The target is a phage protein from Bacillota, and the sequence used here may be just one domain of it.

Target sequence: MMNINDFILSFAKAIKADSFFENIKIIKPYPNVSFAGEIKHTIVTIGLGEVDVLPEQLGDTSKYASIKINADIYVPKDKPDFANEVLVNICRVSQKFNFIGIKAEPISYSKYVKGYVLKCVLNINANVDFGGESGE

Starting binder, a nanobody of 119 residues: QVQLVESGGGLVQAGGSLRLSCAASGITDDDYEMGWYRQAPGKERELVAGIILDVDQPYYADSVKGRFTISRDNAKNTVYLQMNSLKPEDTAVYYCAAARDFEDGDIYWGQGTQVTVSS

Co-folded model of the target and the binder:
């Protein structure tokens, strides 16, 4: 039984604790909010992406769901290849978790942050506790 | 203990500008985000702009991007919100806020300062 917020915090905490990420800022994304101004330091945002609740199961406080976690990598304009290195290390830390897939979009340049962005999605399927404490 | 004091609110005509200031005390390291929320009558409080202190990285709500600029004084724990091209829909109480990133912790709030934009 999974609590989605606790899972995301656990994963973000594991990333933040790894020595590779010591000097990389790990933050929560905000809805309808985006960075502006030149990226001078590598930043990773980790937050909830799409959630697909799968077809009905009888009765209960839990549902089987496909859950996507967005890990977006922002790197300075003079270090585009570092985005790949960050991705590899996200994948390495993710091995401690039961993700069923990791998909990365092509690296793209953003004029708004004058830097490169690599969007990464990690997918896990789990029974989710939508009723808080009511799951068993 | 973090304390936040806002200033700079007021009444301004549409198209005008205001600059808000937030002085913080009790911030012991740069592992904070600081920023501004606003709340219009009958609406929920919403994030307007923030800055990640240790990497000096600003971020903005889509509704204010290009019009508002957040900045900080490096020598002080003070952040500023320069608000340009103000519209009547920017009318709200503006709150300074501070919080740590992914860590457990409270969001610290200022008392709020009224910004009113007349048409």
């Amino acid at each position: 039984m999974m609590n989605i917020n606790d899972f995301i915090l656990s994963f973000a905490k594991a990333i933040k604790a790894d020595s590779f990420f010591e000097n990389i800022k790990i933050i929560k994304p905000y809805p309808n909010v985006s960075f502006a101004g030149e990226i001078k330091h590598t930043i990773v945002t980790i937050g909830l992406g799409e959630v697909d609740v799968l077809p009905e199961q009888l009765g209960d406080t839990s549902k089987y769901a496909s859950i996507k976690i967005n890990a977006d990598i922002y790197v300075p304009k003079d270090k585009p290849d570092f985005a790949n290195e960050v991705l590899v290390n996200i994948c390495r830390v993710s091995q401690k978790f039961n993700f069923i897939g990791i998909k990365a979009e092509p690296i793209s340049y953003s004029k708004y942050v004058k830097g490169y962005v690599l969007k990464c999605v990690l997918n896990i399927n789990a029974n989710v506790d939508f009723g808080g404490e009511s799951g068993e | 203990q973090v304390q936040l004091v806002e200033s700079g609110g007021g009444l301004v005509q549409a198209g005008g500008s205001l600059r808000l200031s937030c002085a913080a005390s009790g911030i012991t390291d740069d592992d904070y985000e600081m920023g501004w929320y606003r709340q219009a009558p009958g609406k929920e409080r919403e994030l307007v702009a923030g800055i990640i202190l240790d990497v000096d990285q600003p971020y903005y709500a889509d509704s204010v991007k290009g019009r508002f600029t957040i900045s900080r004084d490096n020598a002080k724990n003070t952040v500023y919100l320069q608000m340009n091209s103000l519209k009547p829909e920017d009318t709200a109480v503006y709150y300074c806020a501070a919080a740590r990133d992914f860590e457990d912790g409270d969001i610290y709030w200022g008392q709020g300062t009224q910004v009113t934009v007349s048409s």

Residues are numbered sequentially along each chain, not by an antibody scheme. The site centered on the target's strands and loops from Lys25 to Ile43, where Ile27, Tyr30, Val33 and Phe35 offered nonpolar surface beside accessible backbone. A neighboring helix added Leu9 and Ala12, while Lys13, Lys16, Lys25 and Lys28 supplied positive charge.

All structures and changes in binding described here were predicted by computation, and none was observed in an experiment. Each mutant was made from the best design up to that point, called the working design, and compared with it.

## Mutant 1: Q57I

Gln57, in the binder's CDR2, lay against the target's Phe35, Ile39 and Ile43 and hydrogen-bonded to the backbone of Ala36 and Gly37. It was swapped for isoleucine, and the predicted outcome was a large decline in binding.

Isoleucine touched target Phe35, Gly37 and Ile39, but its side chain cannot form hydrogen bonds. Binder Lys65 also lost its bond to the target's Phe35 backbone. Nonpolar contact apparently could not replace these polar links.

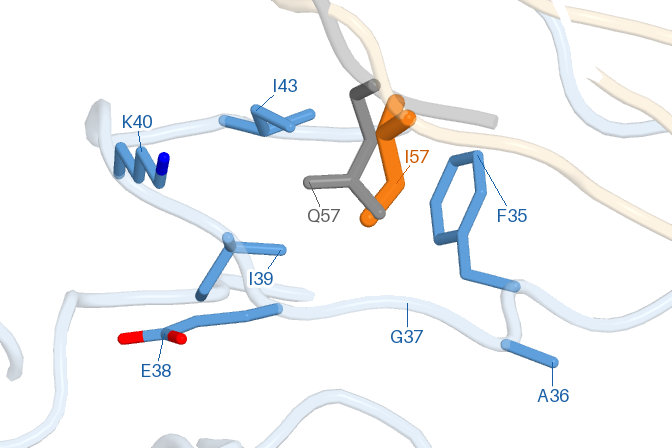
Q57I beside target Phe35, Ala36, Gly37 and Ile39, with the old side chain in gray, the new one in orange and target residues in blue. These views use one predicted model apiece and draw its polar contacts as dashes; the text counts only contacts that most of the models share.

## Mutant 2: I52T

Ile52 of CDR2 nestled among the target's Lys25, Ile27 and Phe35. The computed effect of a swap to threonine was detrimental.

Threonine only grazed target Ile27, and binder Asp31 lost its salt bridge to target Lys25. The smaller, more polar side chain probably left a hydrophobic patch poorly covered.

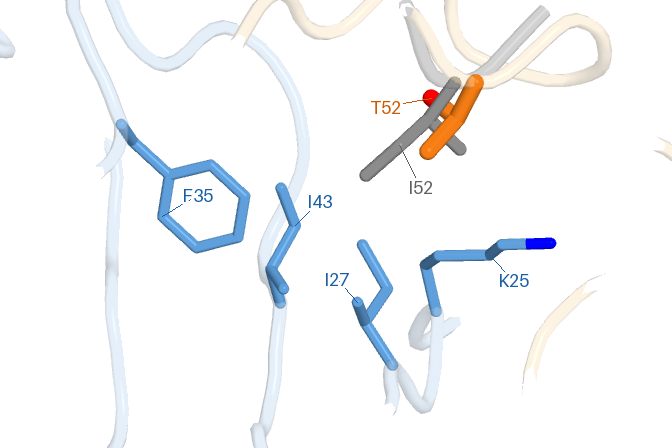
I52T with target Lys25, Ile27, Phe35 and Ile43.

## Mutant 3: E33R

Glu33 of CDR1 made only glancing contact with the target's Ile27 and Tyr30. With arginine in its place, the complex was predicted to be tighter, and this mutant became the working design.

Arg33 rested on target Tyr30 and hydrogen-bonded to the Lys28 backbone. Binder Asp101 traded its salt bridge with target Lys25 for a bond from its own backbone to target Lys16, and binder Tyr59 slipped off Tyr30. Arginine's reach and hydrogen-bond donors likely suited this spot better than a carboxylate.

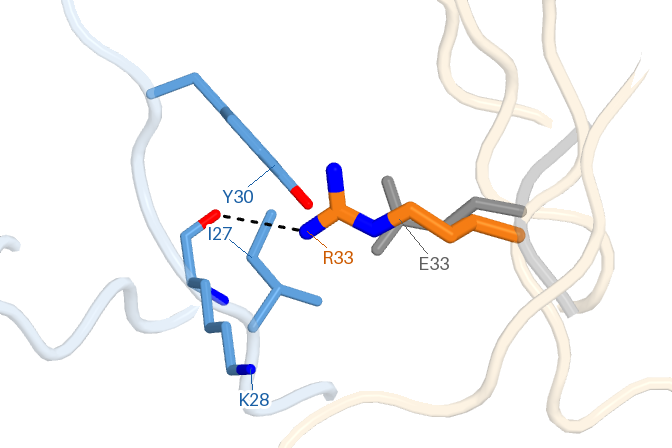
E33R with target Ile27, Lys28 and Tyr30.

## Mutant 4: D31W

Asp31 of CDR1 formed a salt bridge with the target's Lys25. After a swap to tryptophan, the binder was predicted to hold on far more loosely than the working design.

Trp31 leaned on target Lys16, which lost its contacts with binder Asp101 and Phe102. Binder Asp62 no longer packed against target Asn32, although binder Tyr59 regained target Tyr30. The bulky indole may have crowded CDR3 away from Lys16.

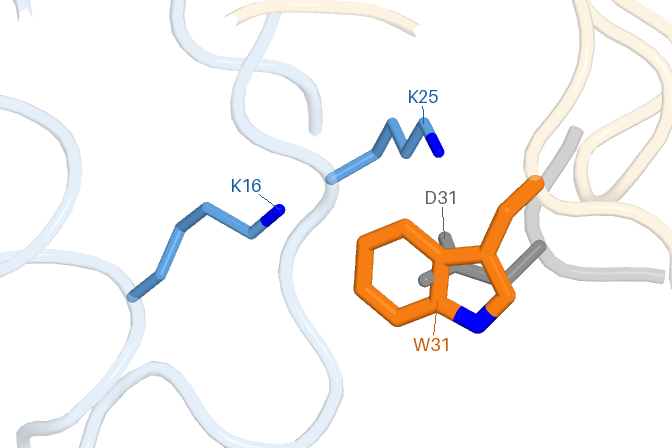
D31W with target Lys16 and Lys25.

## Mutant 5: I52G

Binder Ile52, in contact with the target's Lys25, Ile27 and Phe35, was replaced by glycine. The result was a steep decline in predicted binding.

No reliable bound arrangement emerged, so new contacts could not be assigned. Removing the side chain presumably left a gap and made CDR2 more flexible.

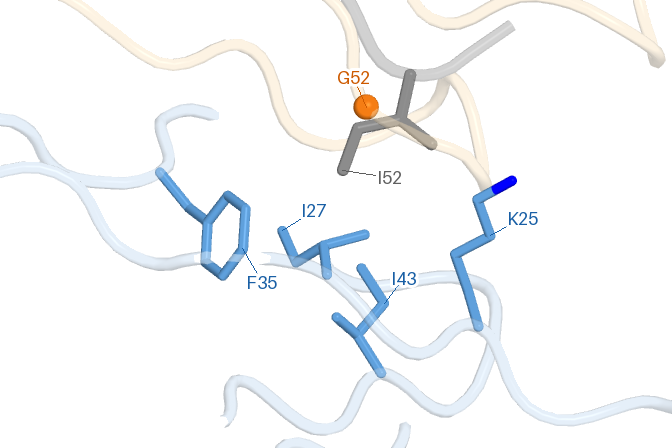
I52G laid onto the earlier design's pose, with target Lys25, Ile27 and Phe35.

## Mutant 6: R33Y

Binder Arg33 bonded to the target's Lys28 backbone and lay against Tyr30. The effect of tyrosine on modelled binding was unfavorable.

Tyr33 found no lasting contact, and binder Asp101, Phe102 and Glu103 all lost their interactions with target Lys16. A rigid ring probably could not follow arginine's path to the backbone.

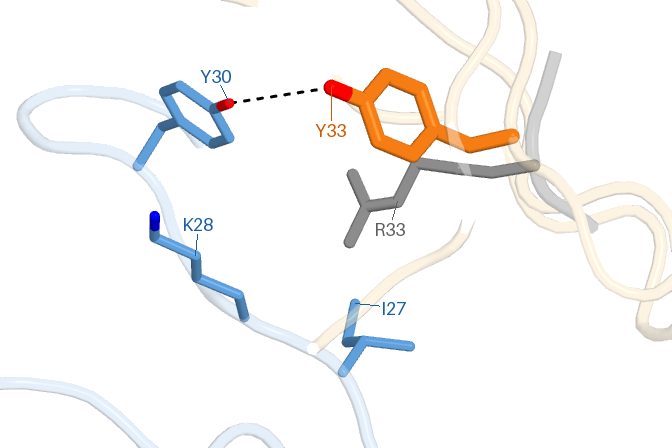
R33Y with target Ile27, Lys28 and Tyr30.

## Mutant 7: D31Y

Tyrosine replaced binder Asp31, the salt-bridge partner of target Lys25. The resulting complex was predicted to be about as tight as with the working design, and the swap was not kept.

Tyr31 merely brushed Lys25. The salt bridge thus seemed dispensable, suggesting that tryptophan's penalty had come from disturbing its neighbors.

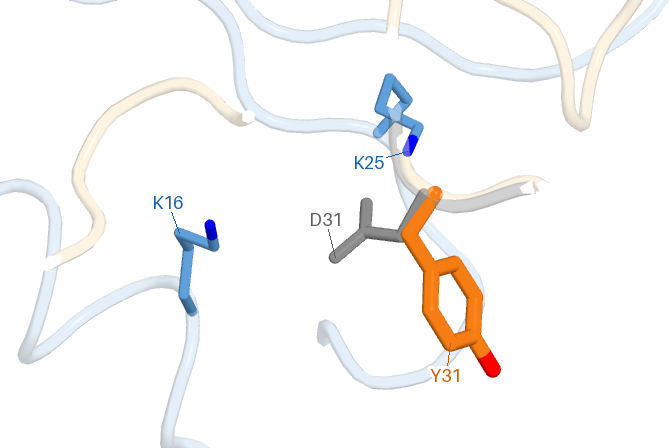
D31Y with target Lys16 and Lys25.

## Mutant 8: Y59I

Tyr59 of CDR2 covered the target's Val33 and Phe35. With isoleucine there, the binder was expected to grip more loosely than the working design.

Ile59 kept those partners and added target Ser34, so the contacts alone did not explain the decline. A flat ring may fit this surface better than a branched chain.

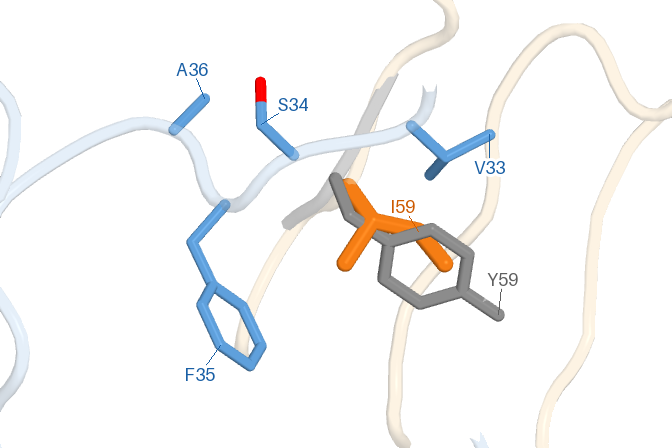
Y59I with target Val33, Ser34 and Phe35.

## Mutant 9: F102L

Phe102 of CDR3 sat between the target's helix and strand, touching Leu9, Ala12, Lys16, Ile26, Ile27, Lys28 and Ile46. It was swapped for leucine. Predicted binding improved, and the working design now carried both E33R and F102L.

Leu102 retained target Leu9, Ala12, Ile26 and Ile27. Target Tyr30 gained a hydrogen bond from binder Arg33 and contact with binder Tyr59, while target Lys16 left binder Asp101 and Glu103 for a salt bridge with Asp31. The smaller hydrophobe may have let the surrounding loops settle more favorably.

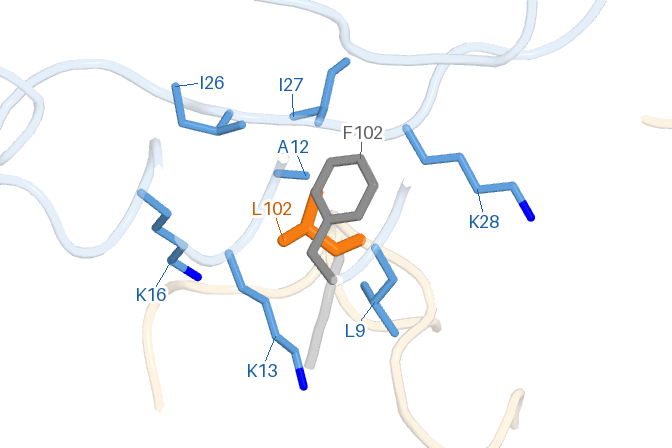
F102L with target Leu9, Ala12, Lys16, Ile26 and Ile27.

## Mutant 10: I52G

In the new working design, Ile52 still met the target's Lys25, Ile27 and Phe35, and glycine was tried in this setting. Its predicted effect was strongly detrimental.

Once more the binder could not be placed with confidence. Leu102 apparently did not relieve the need for nonpolar bulk in CDR2.

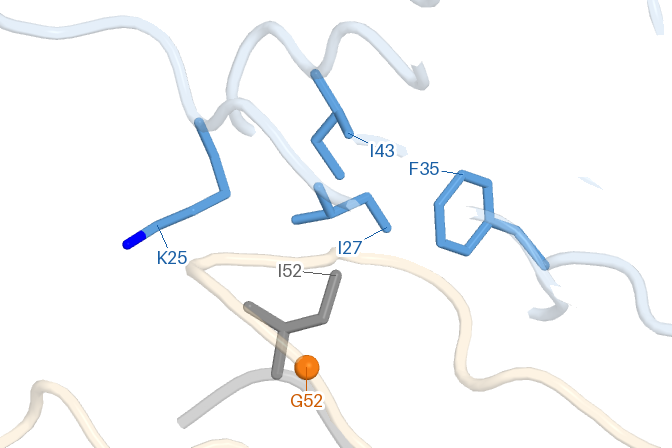
I52G overlaid on the earlier design's pose, with target Lys25, Ile27, Phe35 and Ile43.

## Mutant 11: Y59K

Binder Tyr59 now spanned the target's Tyr30, Val33 and Phe35. The complex bearing lysine instead was predicted to be far looser than with the working design.

Its geometry was too uncertain to interpret. A flexible, charged chain was probably a poor match for this nonpolar patch, where even isoleucine had fallen short of the ring.

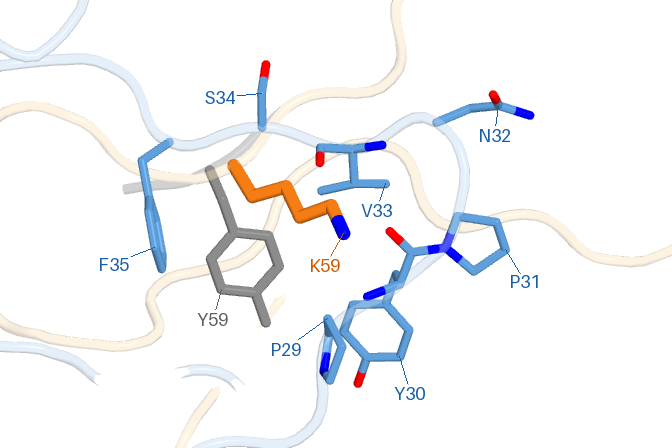
Y59K laid onto the earlier design's pose, with target Tyr30, Val33 and Phe35.

## Mutant 12: D104V

Asp104 of CDR3 touched the target's Leu9 and formed a salt bridge with Lys13. After a swap to valine, the binder's computed hold was much weaker.

Val104 only skimmed target Lys28. Binder Glu103 took over the bridge to Lys13 and bonded through its backbone to Lys28, but binder Arg33 lost its hydrogen bond to target Tyr30, and binder Asp62 parted from target Asn32. The aspartate may have anchored CDR3 and thereby steadied the wider interface.

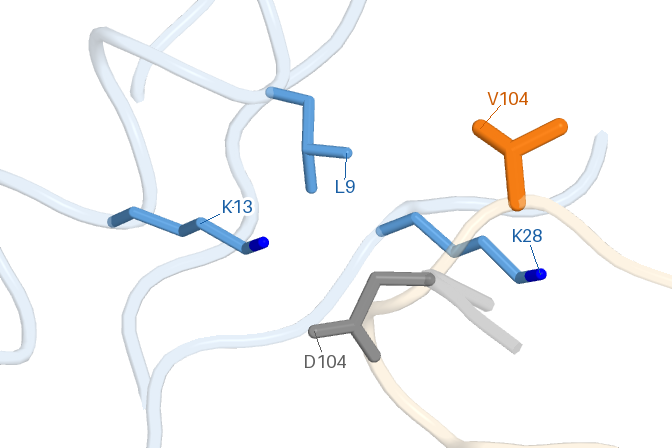
D104V with target Leu9, Lys13 and Lys28.

## Mutant 13: R33I

Binder Arg33, hydrogen-bonded to the target's Tyr30 and the Lys28 backbone, was changed to isoleucine. The outcome was a large drop in modelled binding.

Ile33 made no stable contact, and among other shifts the backbone bond between binder Asp101 and target Lys28 disappeared. Like tyrosine, isoleucine seemed unable to supply arginine's combination of reach and hydrogen bonding.

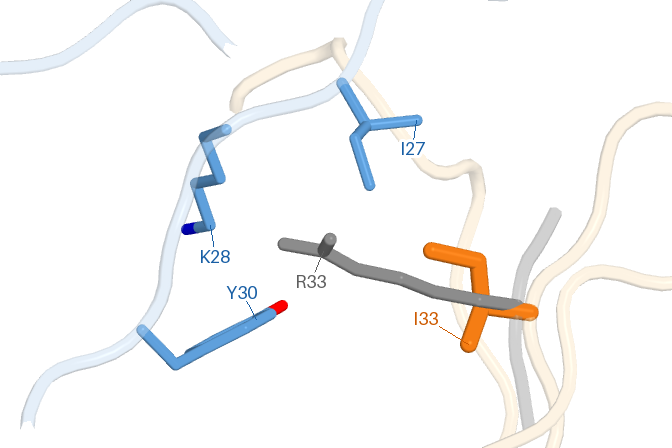
R33I with target Ile27, Lys28 and Tyr30.

## Mutant 14: D31E

Binder Asp31 by now formed salt bridges with the target's Lys16 and Lys25. The predicted effect of lengthening it to glutamate was about neutral, and aspartate stayed.

Glu31 lay against Lys16 and kept that bridge while giving up Lys25. This again suggested that the link from position 31 to Lys25 mattered little.

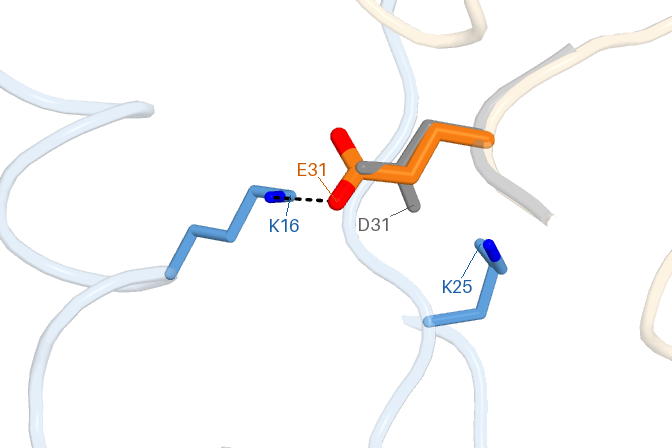
D31E with target Lys16 and Lys25.

## Mutant 15: Q57I

Binder Gln57 still bonded to the backbone of target Ala36 and Gly37 and touched Phe35, Ile39 and Ile43. With isoleucine introduced into this later background, the complex was predicted to be looser.

Ile57 again contacted target Phe35, Gly37 and Ile39 without hydrogen bonding. Binder Lys65 lost its bond to the Phe35 backbone, and binder Asp62 its packing against target Asn32. The penalty was milder than before but probably had the same origin.

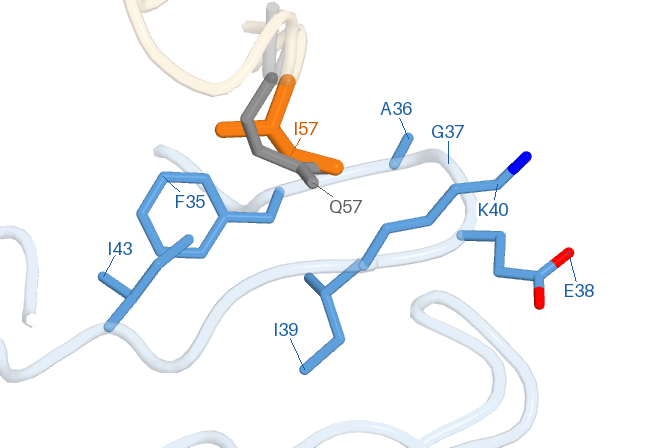
Q57I with target Phe35, Ala36, Gly37, Ile39 and Ile43.

## Mutant 16: D54S

Asp54 of CDR2 paired its charge with the target's Lys25. After a swap to serine, the binder was expected to hold on about as tightly as the working design, which was retained.

Ser54 hydrogen-bonded to the same lysine. A neutral polar partner seemed sufficient, perhaps because other binder carboxylates lay nearby.

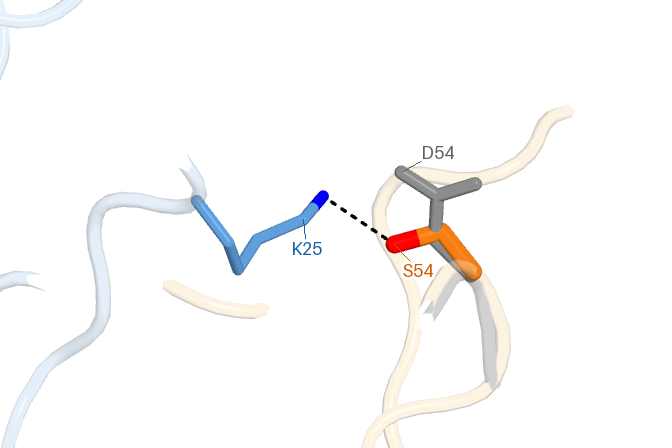
D54S with target Lys25.

## Mutant 17: L102Y

Binder Leu102, seated among the target's Leu9, Ala12, Ile26 and Ile27, was swapped for tyrosine. The computed outcome was a decline in binding.

Tyr102 left Leu9 but reached target Lys28 and Ile46, hydrogen-bonding to their backbone and that of Ile27. Meanwhile, target Tyr30 lost its hydrogen bond with binder Arg33 and its contact with binder Tyr59. Both had also been absent with phenylalanine, so an aromatic ring here may gain local contacts at the expense of fit elsewhere.

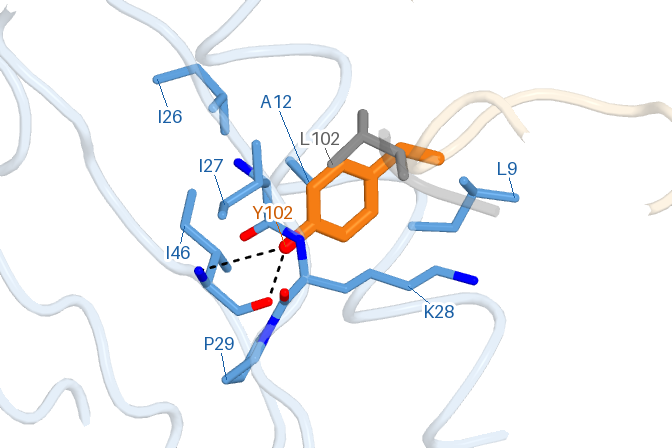
L102Y with target Leu9, Ala12, Ile26, Ile27, Lys28 and Ile46.

## Mutant 18: L102P

Proline replaced binder Leu102, which touched the target's Leu9, Ala12, Ile26 and Ile27. The effect on predicted binding was severely detrimental.

Pro102 met only target Lys16. The backbone bond from binder Asp101 to target Lys28 was lost, as was the bond from binder Arg33 to target Tyr30. Proline probably both underfilled the pocket and constrained the loop.

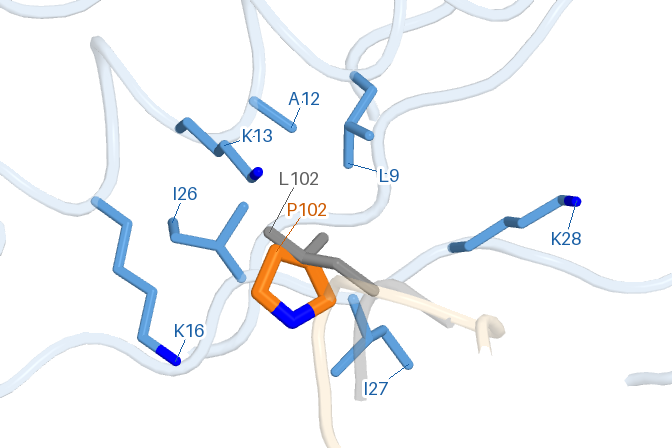
L102P with target Leu9, Ala12, Lys16, Ile26 and Ile27.

## The resulting design

The best design overall carried E33R and F102L. It was predicted to bind far better than the starting nanobody, through a confidently modelled interface.

Final sequence: QVQLVESGGGLVQAGGSLRLSCAASGITDDDYRMGWYRQAPGKERELVAGIILDVDQPYYADSVKGRFTISRDNAKNTVYLQMNSLKPEDTAVYYCAAARDLEDGDIYWGQGTQVTVSS

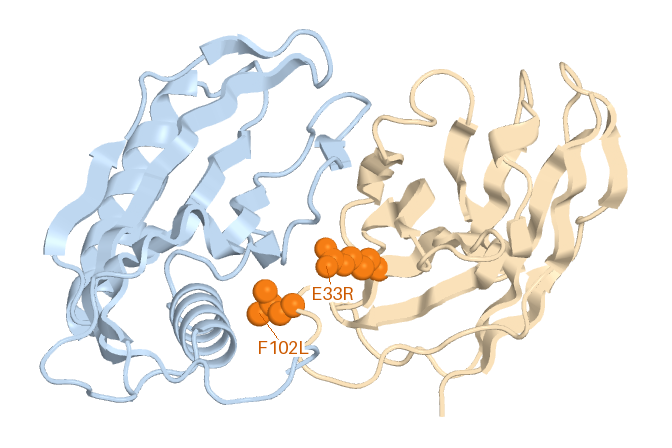
The whole final complex, with the target in pale blue, the binder in pale orange and the E33R and F102L side chains as orange spheres.

## What this target wants from a binder

The predictions favored nonpolar side chains of the appropriate shape: isoleucine at binder position 52 against target Ile27 and Phe35, tyrosine at 59 across target Tyr30, Val33 and Phe35, and leucine at 102 between helix and strand. They also favored well-placed polar groups, with binder Arg33 and Gln57 reaching the target's backbone and Asp104 pairing with target Lys13. Binder Pro58, Tyr60 and Asp62 added backbone hydrogen bonds, though these positions were never varied.

Binder positions 31 and 54 were more forgiving, the former accepting glutamate or tyrosine and the latter serine. The predictions argued against shrinking residue 52, putting isoleucine or lysine at 59, or giving up the hydrogen bonds at 33 and 57. They also disfavored valine at 104, tryptophan at 31, and proline or an aromatic ring at 102, even though the rings touched more of the target than leucine did.